# Edits at the interface between a minibinder and an Amycolatopsis anti-sigma factor antagonist

The target was an anti-sigma factor antagonist from Amycolatopsis, and the binder was an 81-residue minibinder.

Target sequence: MAFDTEAAQPTPLAMTATEHPHDAITIEVAGDVDAATSPRLRARLRDLVESRPSAVVVDMTAVGFCDSSGLSVLVQLNRYCTESGIALSIRPSKVVRRAIELTGLLATLTMAD

Starting design: MTRRRARRVVAEIRALFRRWLDAPDGDPDAVLPELLPPDASPELRELAELEAEQLRRMGKDKAKRDRFIRGFDDIIDAVPD

Co-folded model of the target and the binder:
């Protein structure tokens, strides 16, 4: 797997980006998003959006844990994308969707199902 | 509206975890049921359970703890009034 270079952590996080037609990107995120891993997720997402794609899908269907630090990454990404004209959507796992619901972020984040 | 309720729940959970993290004898694995008030809403209980698993993993690392707590502030700021 050409882009899976971060698999050897105590709370592992794997990230794989795929480019699509019409200047769209999907980034697949697997593992735990918590205070230990969220800085790497934040940095990777920042790098991806610097090219100003037309759309980004953050695929979190393989994320089993997402705490407030992970939601913060999504919120900050959403602010940047809104300001930059990038269409952002989140494809959640059950855990991620419930965290977004419980925190009121359904009013802020766009879900891709 | 529903957004105002969600912001209140997040503010409540932030205050709960801040108090726990400041306690000198806190045990991450023992925290959650004992810290919730007896009248905690189902939403507060569920969010607290979701977040408590990550407290155990952070241990005593100050930077991770600060990111965890600051995350609630970012969420509160993102949910409109």
């Amino acid at each position: 797997m050409a882009f899976d270079t971060e698999a050897a952590q105590p709370t592992p996080l794997a990230m794989t980006a795929t480019e699509h037609p019409h200047d769209a990107i999907t980034i697949e995120v697997a593992g735990d998003v918590d205070a230990a891993t969220s800085p790497r997720l934040r940095a990777r997402l920042r790098d991806l959006v610097e090219s100003r794609p037309s759309a980004v899908v953050v695929d979190m269907t393989a994320v089993g844990f997402c705490d407030s630090s992970g939601l913060s990454v999504l919120v900050q990404l959403n602010r940047y994308c809104t300001e930059s004209g990038i269409a952002l959507s989140i494809r959640p796992s059950k855990v991620v969707r419930r965290a977004i619901e419980l925190t009121g972020l359904l009013a802020t984040l766009t879900m891709a199902d | 509206m529903t957004r105002r309720r969600a912001r209140r729940v997040v503010a409540e959970i932030r205050a709960l975890f801040r108090r726990w993290l400041d306690a000198p004898d806190g045990d991450p694995d023992a925290v959650l049921p004992e810290l919730l008030p007896p009248d905690a809403s189902p939403e507060l209980r569920e969010l607290a359970e979701l977040e408590a698993e990550q407290l155990r993993r952070m241990g005593k690392d100050k930077a991770k703890r600060d990111r965890f707590i600051r995350g609630f502030d970012d969420i509160i700021d993102a949910v409109p009034d």

Structures and outcomes alike were computed: no affinity was measured for any design here, so every statement about binding is a prediction.

## E51->Q

E51->Q versus the starting design, on predicted binding: advantage to the mutant. Residue 51 lies on helix 3 of the binder. As glutamate it touched D67 and S68 of the target and hydrogen-bonded to the backbone of S68, but its negative charge sat close to that of D67. Glutamine kept the hydrogen bond and the contact with D67. Relief of the like-charge repulsion probably explains the gain. Q51 was carried forward.

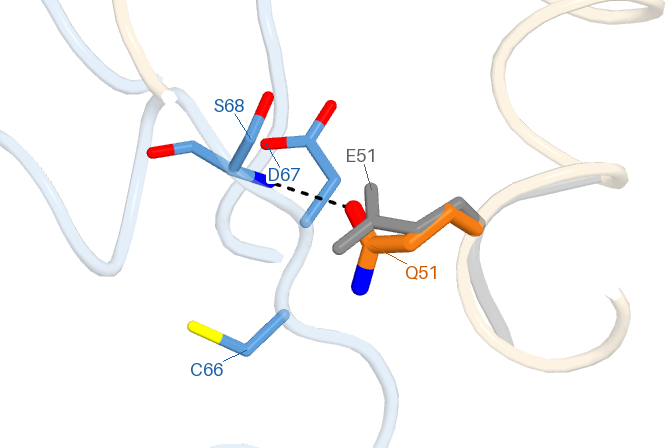
Close-up of E51->Q, with the old side chain in gray, the new one in orange and target residues C66, D67 and S68 in blue. Each close-up shows one of several predicted models, with close polar atoms joined by dashes; the text follows the consensus of the predictions, so the two can differ.

## V10->K/M58->L/K64->F/F68->Q

Within the binder, the V10->K/M58->L/K64->F/F68->Q change was predicted to decrease affinity for the target by a large margin, and it was dropped. On helix 1, V10 had rested against the target's T103, whereas K10 made no lasting contact. On helix 4, Q68 swapped the ring's contacts with D67 and S68 for a hydrogen bond to D67, while its backbone bond to S68 survived. L58 and F64 both lay against A35 and A36. Losing nonpolar contact at 10 and 68 may have contributed, but the four edits cannot be separated.

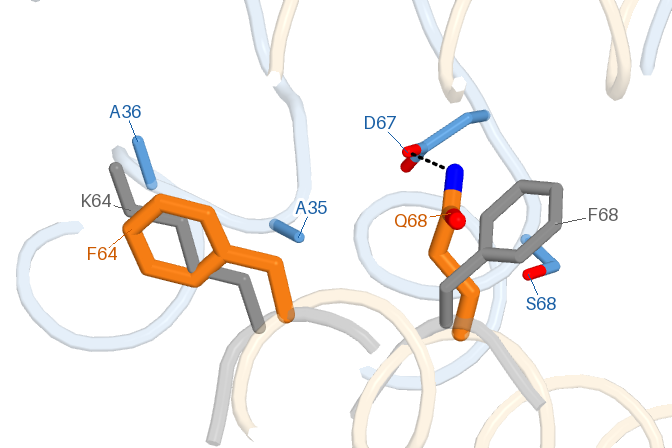
Close-up of F68->Q and K64->F, with target residues A35, A36, D67 and S68.

## F72->L

The mutant assessed here was F72->L, and its predicted binding was far weaker than that of the best design so far, which therefore stayed in place. F72, on helix 4, lay against S68 of the target, and L72 still did. Elsewhere, L47 lost its contact with T103, Q51 its hydrogen bond to the backbone of S68, and Q54 its hydrogen bond to D67. Leucine is smaller than phenylalanine and has no ring, so it may have supported the surrounding interface less well.

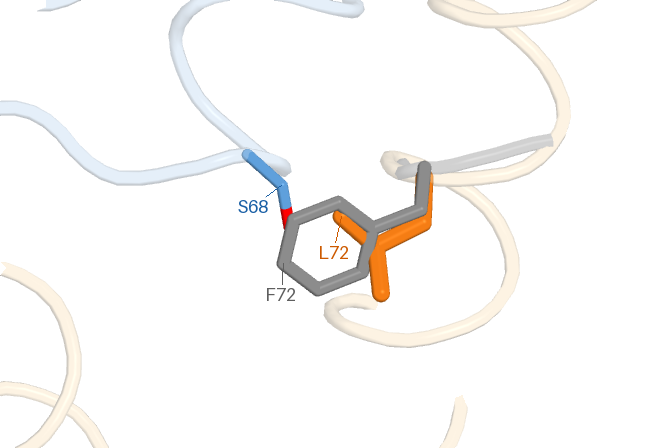
Close-up of F72->L, with target residue S68.

## R3->F/Q54->I/R57->I/I75->V

With R3->F/Q54->I/R57->I/I75->V, predicted binding deteriorated sharply versus the best design so far, and the edits were not kept. Before the change, R3 touched A107, Q54 hydrogen-bonded to D67, R57 formed salt bridges with D32 and D34, and I75 sat among S68, L71, T103 and L105. The model could not place the mutant reliably, so its new contacts cannot be read. Isoleucine at 57 cannot pair with the target's acids, a likely part of the loss, though the mutant does not isolate it.

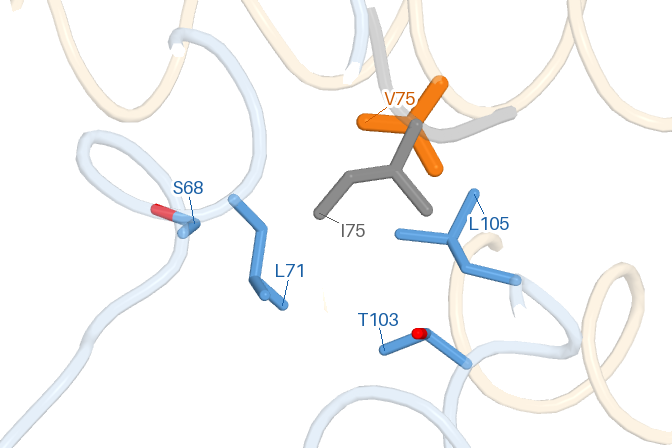
Close-up of I75->V, with the mutant laid onto the earlier design's pose and target residues S68, L71, T103 and L105 shown.

## L21->F

L21->F versus the best design so far, on predicted binding: roughly a tie. Residue 21 belongs to helix 1 and had no lasting contact with the target, either as leucine or as phenylalanine. A larger nonpolar side chain there had nothing on the target to meet, which fits the flat result. The edit was not carried forward.

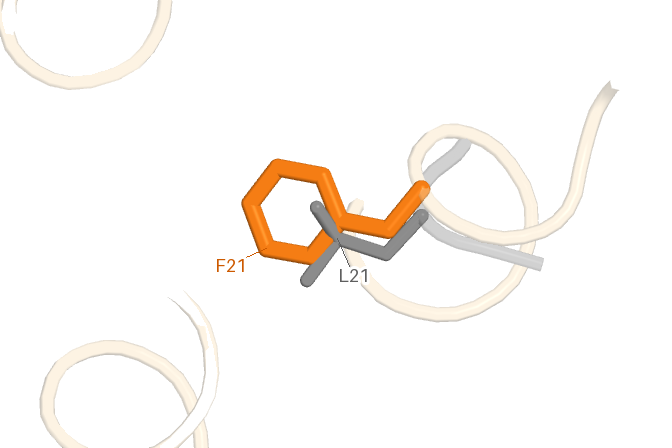
Close-up of L21->F, where no target residue is close enough to be drawn.

## A6->L

Within the binder, the A6->L change was predicted to leave affinity for the target about where it was, and the best design so far was retained. A6, on helix 1, touched T103 of the target. The longer L6 reached L102 and G104 instead. One small set of contacts replaced another, which may be why the prediction hardly moved.

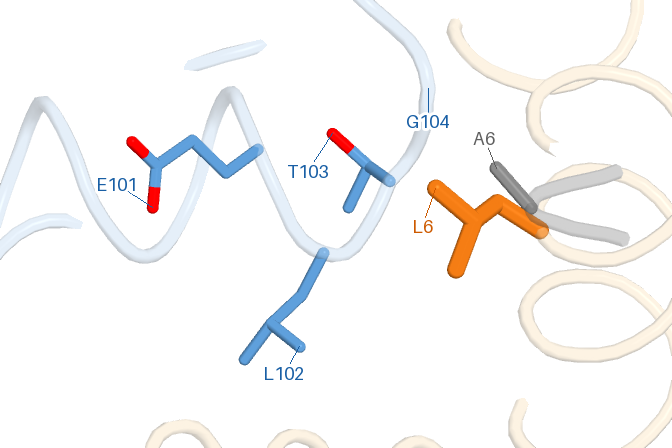
Close-up of A6->L, with target residues E101, L102, T103 and G104.

## F68->H

The mutant assessed here was F68->H, and its predicted binding was far weaker than that of the best design so far. The edit was discarded. F68 had covered D67 and S68 of the target while its backbone hydrogen-bonded to S68. H68 kept that backbone bond and the contact with D67, and its side chain added a hydrogen bond to S68. The large loss came despite the extra bond, which suggests that a polar ring is a poor substitute for phenylalanine's nonpolar one. Binder residue E53 also lost its contact with F65.

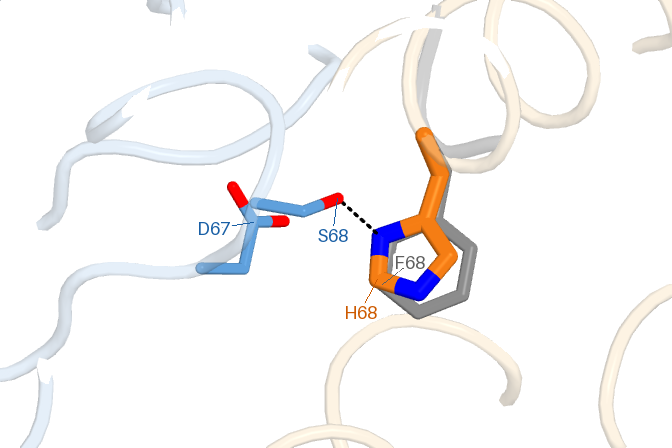
Close-up of F68->H, with target residues D67 and S68.

## K64->L

With K64->L, predicted binding improved over the best design so far. Residue 64, on helix 4, faces the target's A35 and A36, and both lysine and leucine touched that pair. Leucine is nonpolar, like the two alanines, and brings no charge to them, a plausible reason for the gain. R67, further along the helix, also picked up contacts with A35 and S69. L64 was carried forward.

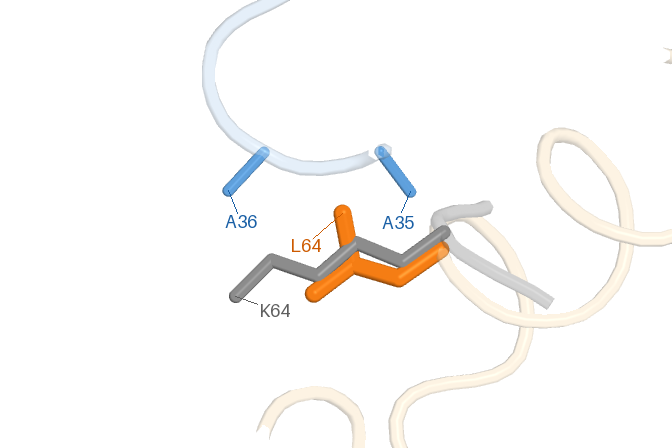
Close-up of K64->L, with target residues A35 and A36.

## Q51->I/E53->Q/Q54->K/R57->A

Q51->I/E53->Q/Q54->K/R57->A versus the best design so far, on predicted binding: advantage to the best design so far. All four residues lie on helix 3. I51 touched F65 but gave up the hydrogen bonds to the backbones of C66 and S68. Q53 lost its predecessor's contact with F65. K54 gained salt bridges with D32 and D34, the same acids that R57 had held before alanine replaced it. The new lysine may have made up for only part of what was lost, though the edits cannot be ranked. The group was set aside.

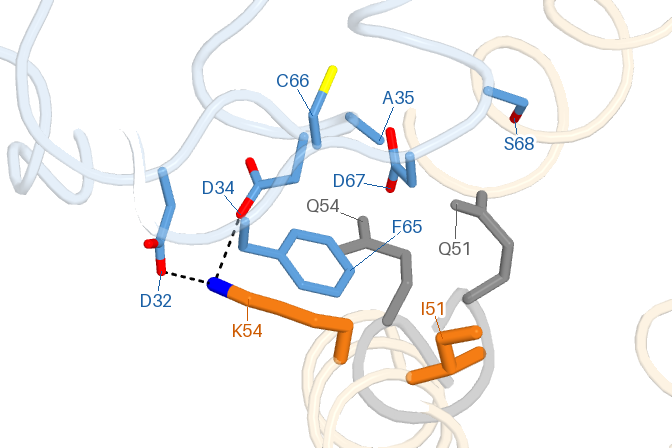
Close-up of Q54->K and Q51->I, with target residues D32, D34, A35, F65, C66, D67 and S68.

## E46->I

Within the binder, the E46->I change was predicted to decrease affinity for the target, so E46 remained. On helix 3, glutamate formed a salt bridge with the target's R98 and also touched L102. Isoleucine kept only the contact with L102. Loss of the charge pairing with R98 is the likeliest reason.

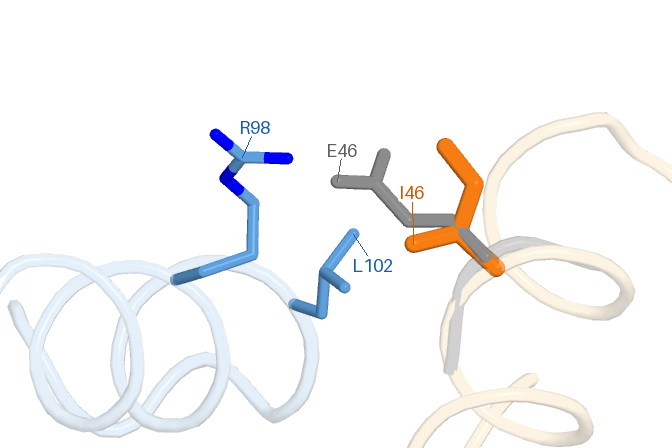
Close-up of E46->I, with target residues R98 and L102.

## K60->R

The mutant assessed here was K60->R, and its predicted binding was about on par with that of the best design so far, which stayed unchanged. Residue 60 sits in a loop with no lasting contact with the target before or after the edit. Arginine also preserved the positive charge, so little difference would be expected.

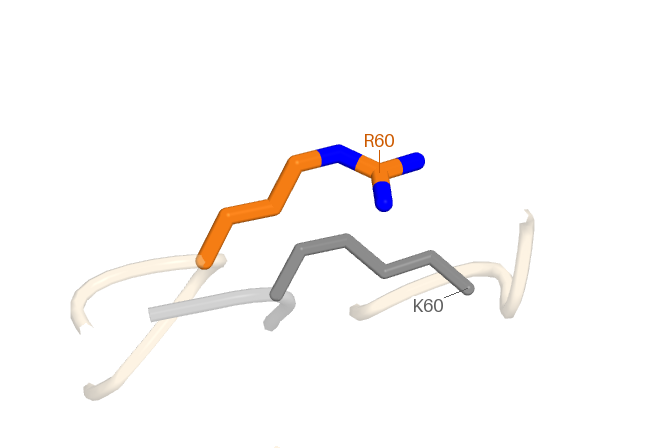
Close-up of K60->R, where no target residue is close enough to be drawn.

## Q51->K

With Q51->K, predicted binding deteriorated heavily versus the best design so far, and Q51 was retained. The glutamine side chain had hydrogen-bonded to the backbones of C66 and S68. Lysine still touched D67 but made neither bond. Its positive charge near an acid might look favorable, yet it apparently did not repay the lost hydrogen bonds. L47, L50 and R67 lost contacts with T103, R98 and S69, respectively.

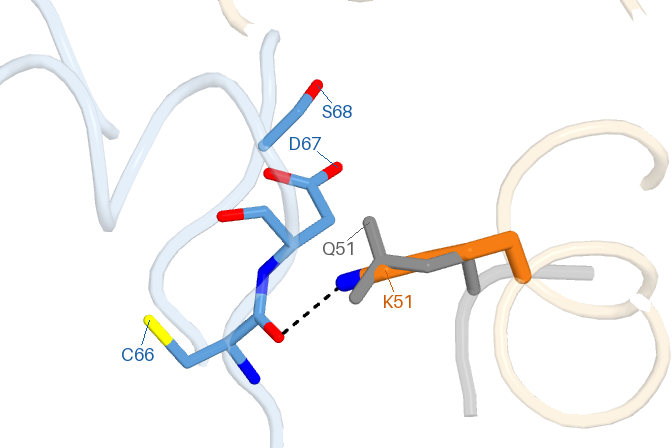
Close-up of Q51->K, with target residues C66, D67 and S68.

## R3->Y/L50->I/L64->W/F68->K

R3->Y/L50->I/L64->W/F68->K versus the best design so far, on predicted binding: a large advantage to the best design so far. Y3 kept the contact with A107 and added G104. I50 moved from R98 to F65, and W64 still covered A35 and A36. K68 formed a salt bridge with D67 and kept the backbone bond to S68, but the phenylalanine ring was gone. That loss may have weighed most, although the set does not isolate it. None of the edits was kept.

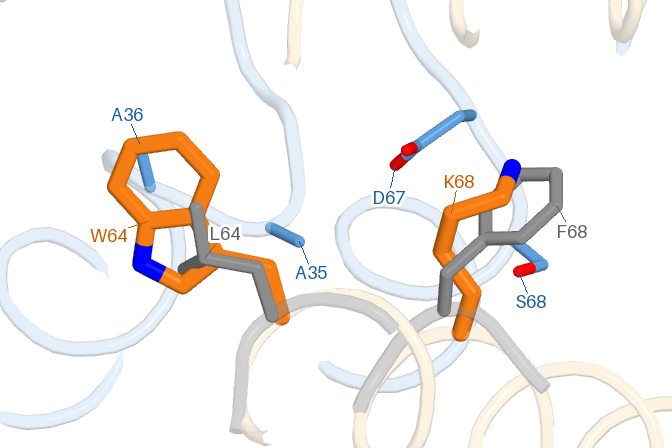
Close-up of F68->K and L64->W, with target residues A35, A36, D67 and S68.

## R45->L/Q51->E/Q54->H/G71->A

Within the binder, the R45->L/Q51->E/Q54->H/G71->A change was predicted to decrease affinity for the target by a large margin, and it was rejected. Residue 45 had no lasting target contact in either form. E51 again placed a negative charge near D67. H54 gained contacts with D34 and A35 and a hydrogen bond to the backbone of A35, and A71 touched S68. The returned charge repulsion is one probable cost, but the contacts do not show which edit did most harm.

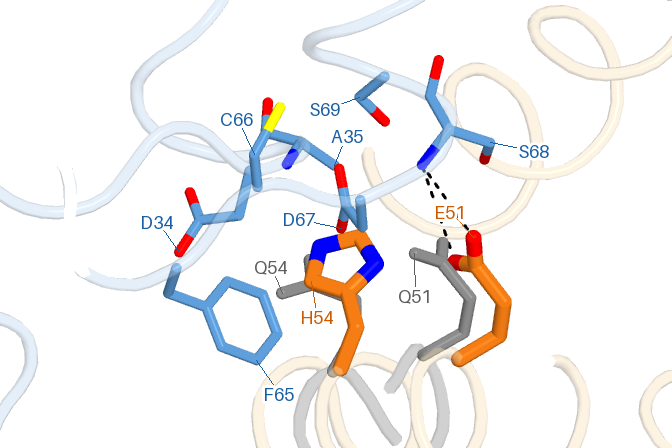
Close-up of Q54->H and Q51->E, with target residues D34, A35, F65, C66, D67, S68 and S69.

## L47->F/Q51->M/R67->A/G71->A

The mutant assessed here was L47->F/Q51->M/R67->A/G71->A, and its predicted binding was far weaker than that of the best design so far, which was kept. F47 only grazed L102 and T103, where L47 had sat firmly. M51 made no lasting contact. A67 lost both the hydrogen bond to the backbone of A35 and the contacts with A35, P39 and S69, while A71 touched S68. Three of the four positions thus lost contact, which probably accounts for the fall, in unknown shares.

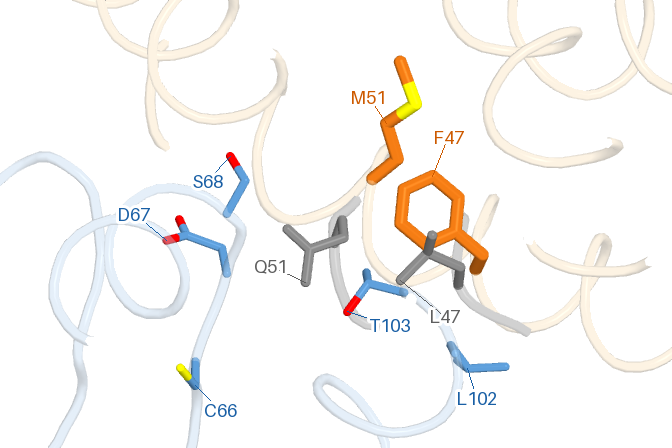
Close-up of Q51->M and L47->F, with target residues C66, D67, S68, L102 and T103.

## R57->N

With R57->N, predicted binding deteriorated versus the best design so far, and R57 stayed. This helix 3 arginine formed salt bridges with the target's D32 and D34 and lay against D32 and F65. Asparagine made no lasting contact at all. It is shorter and uncharged, so the loss of both salt bridges is the probable cause.

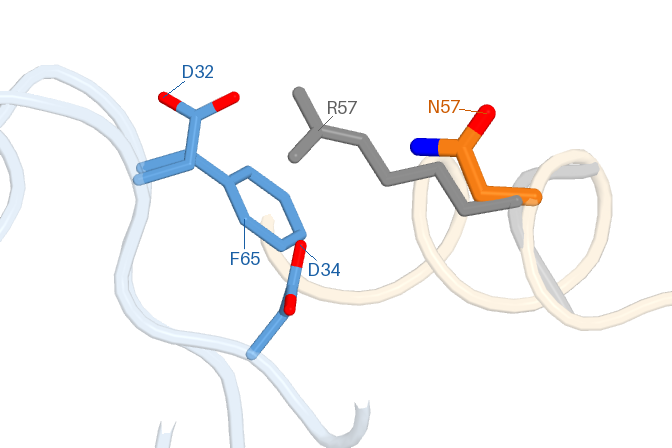
Close-up of R57->N, with target residues D32, D34 and F65.

## A11->R/A52->K/Q54->M/K62->D

A11->R/A52->K/Q54->M/K62->D versus the best design so far, on predicted binding: advantage to the mutant. Residues 11, 52 and 62 had no lasting target contact before or after. Q54 had touched F65 and D67 and hydrogen-bonded to D67. M54 gave up that bond but spread over D34, A35, F65 and D67. The broader nonpolar contact may have helped, though no mutant tested it alone. All four edits were carried forward.

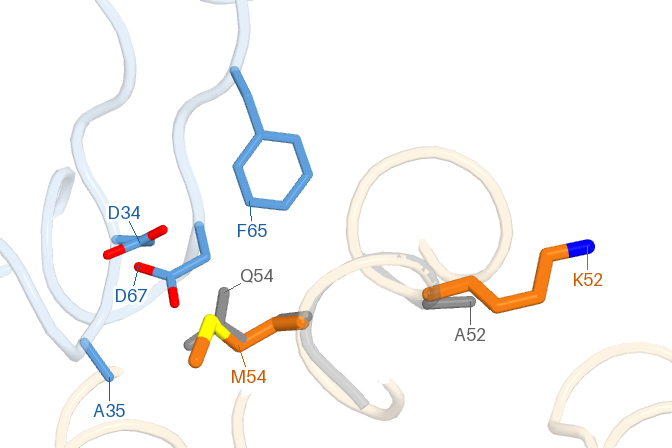
Close-up of Q54->M and A52->K, with target residues D34, A35, F65 and D67.

## G71->D

Within the binder, the G71->D change was predicted to decrease affinity for the target by a large margin, and G71 was kept. Glycine, on helix 4, had only brushed S68, S69 and S72. Aspartate touched all three more fully and hydrogen-bonded to S72, so its own contacts do not explain the result. However, Q51 lost its bond to the backbone of C66, and M54 its contacts with D34 and A35. A side chain larger than glycine's may have disturbed this close approach.

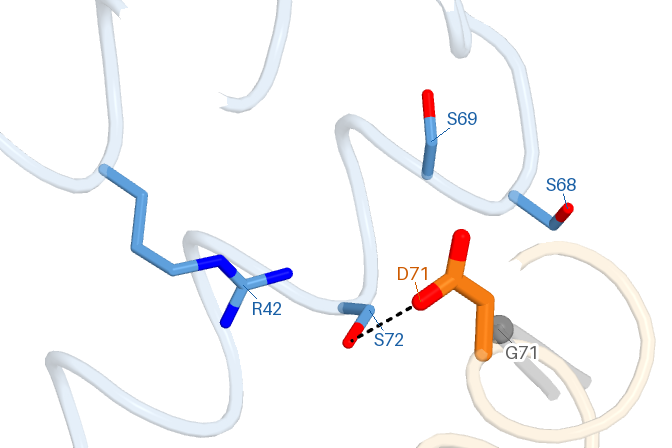
Close-up of G71->D, with target residues R42, S68, S69 and S72.

## V9->I/L64->I/D74->E/A78->I

The mutant assessed here was V9->I/L64->I/D74->E/A78->I, and its predicted binding was weaker than that of the best design so far, so the edits were dropped. I9 and I64 touched the same target residues as before. E74 kept its hydrogen bond to S72 but lost the one to Q76. I78 added contact with R79 but lost the backbone bond to T108. Those two lost bonds may explain the decline, though the edits were not separated.

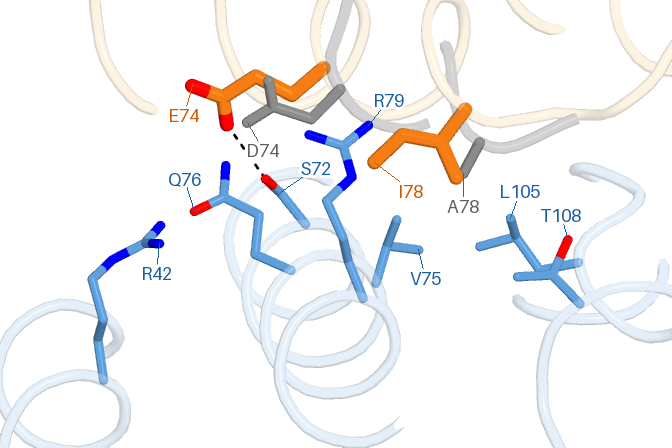
Close-up of D74->E and A78->I, with target residues R42, S72, V75, Q76, R79, L105 and T108.

## The final design

The best design overall carried E51->Q, K64->L and A11->R/A52->K/Q54->M/K62->D. Its predicted binding was far stronger than that of the starting design, and its interface was modelled with confidence.

Final design: MTRRRARRVVREIRALFRRWLDAPDGDPDAVLPELLPPDASPELRELAELQKEMLRRMGKDDALRDRFIRGFDDIIDAVPD

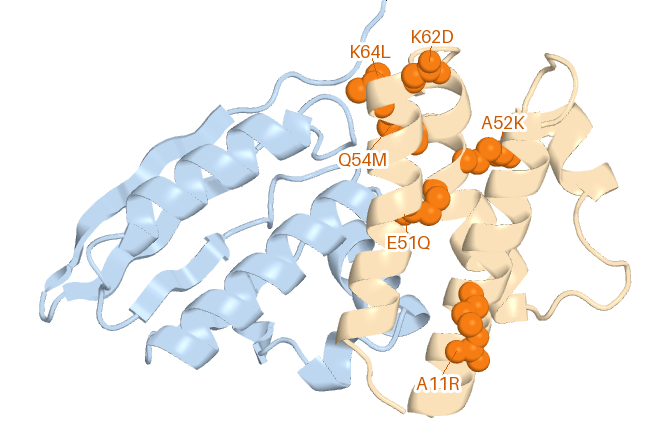
The whole final complex, with the target in pale blue, the binder in pale orange and the side chains that differ from the start as orange spheres.

## What this target wants from a binder

The predictions favor a binder whose helices 3 and 4 carry most of the interface, with helix 1 adding smaller contacts around T103 and A107.

On helix 3, position 51 favors a neutral, polar side chain that hydrogen-bonds to the target's backbone near D67. Glutamate was worse there and lysine much worse. Position 57 favors arginine, facing D32 and D34, and position 46 favors glutamate, paired with R98. Methionine looks promising at 54, but it arrived with three other edits.

On helix 4, phenylalanine is favored at both 68 and 72: histidine at 68 and leucine at 72 each brought a large predicted loss. Leucine suits 64, beside A35 and A36, better than lysine did. Larger rings and isoleucine appeared there only in losing groups, so their own effects remain unknown. Glycine is favored at 71, with aspartate clearly unfavorable and alanine seen only in losing groups.

The predictions advise against negative charge beside D67, against giving up the salt bridges to D32, D34 and R98, and against trading the ring at 68 for a polar group, even one that gains a new bond. Positions 21 and 60, away from the target, appear tolerant of the similar residues tried.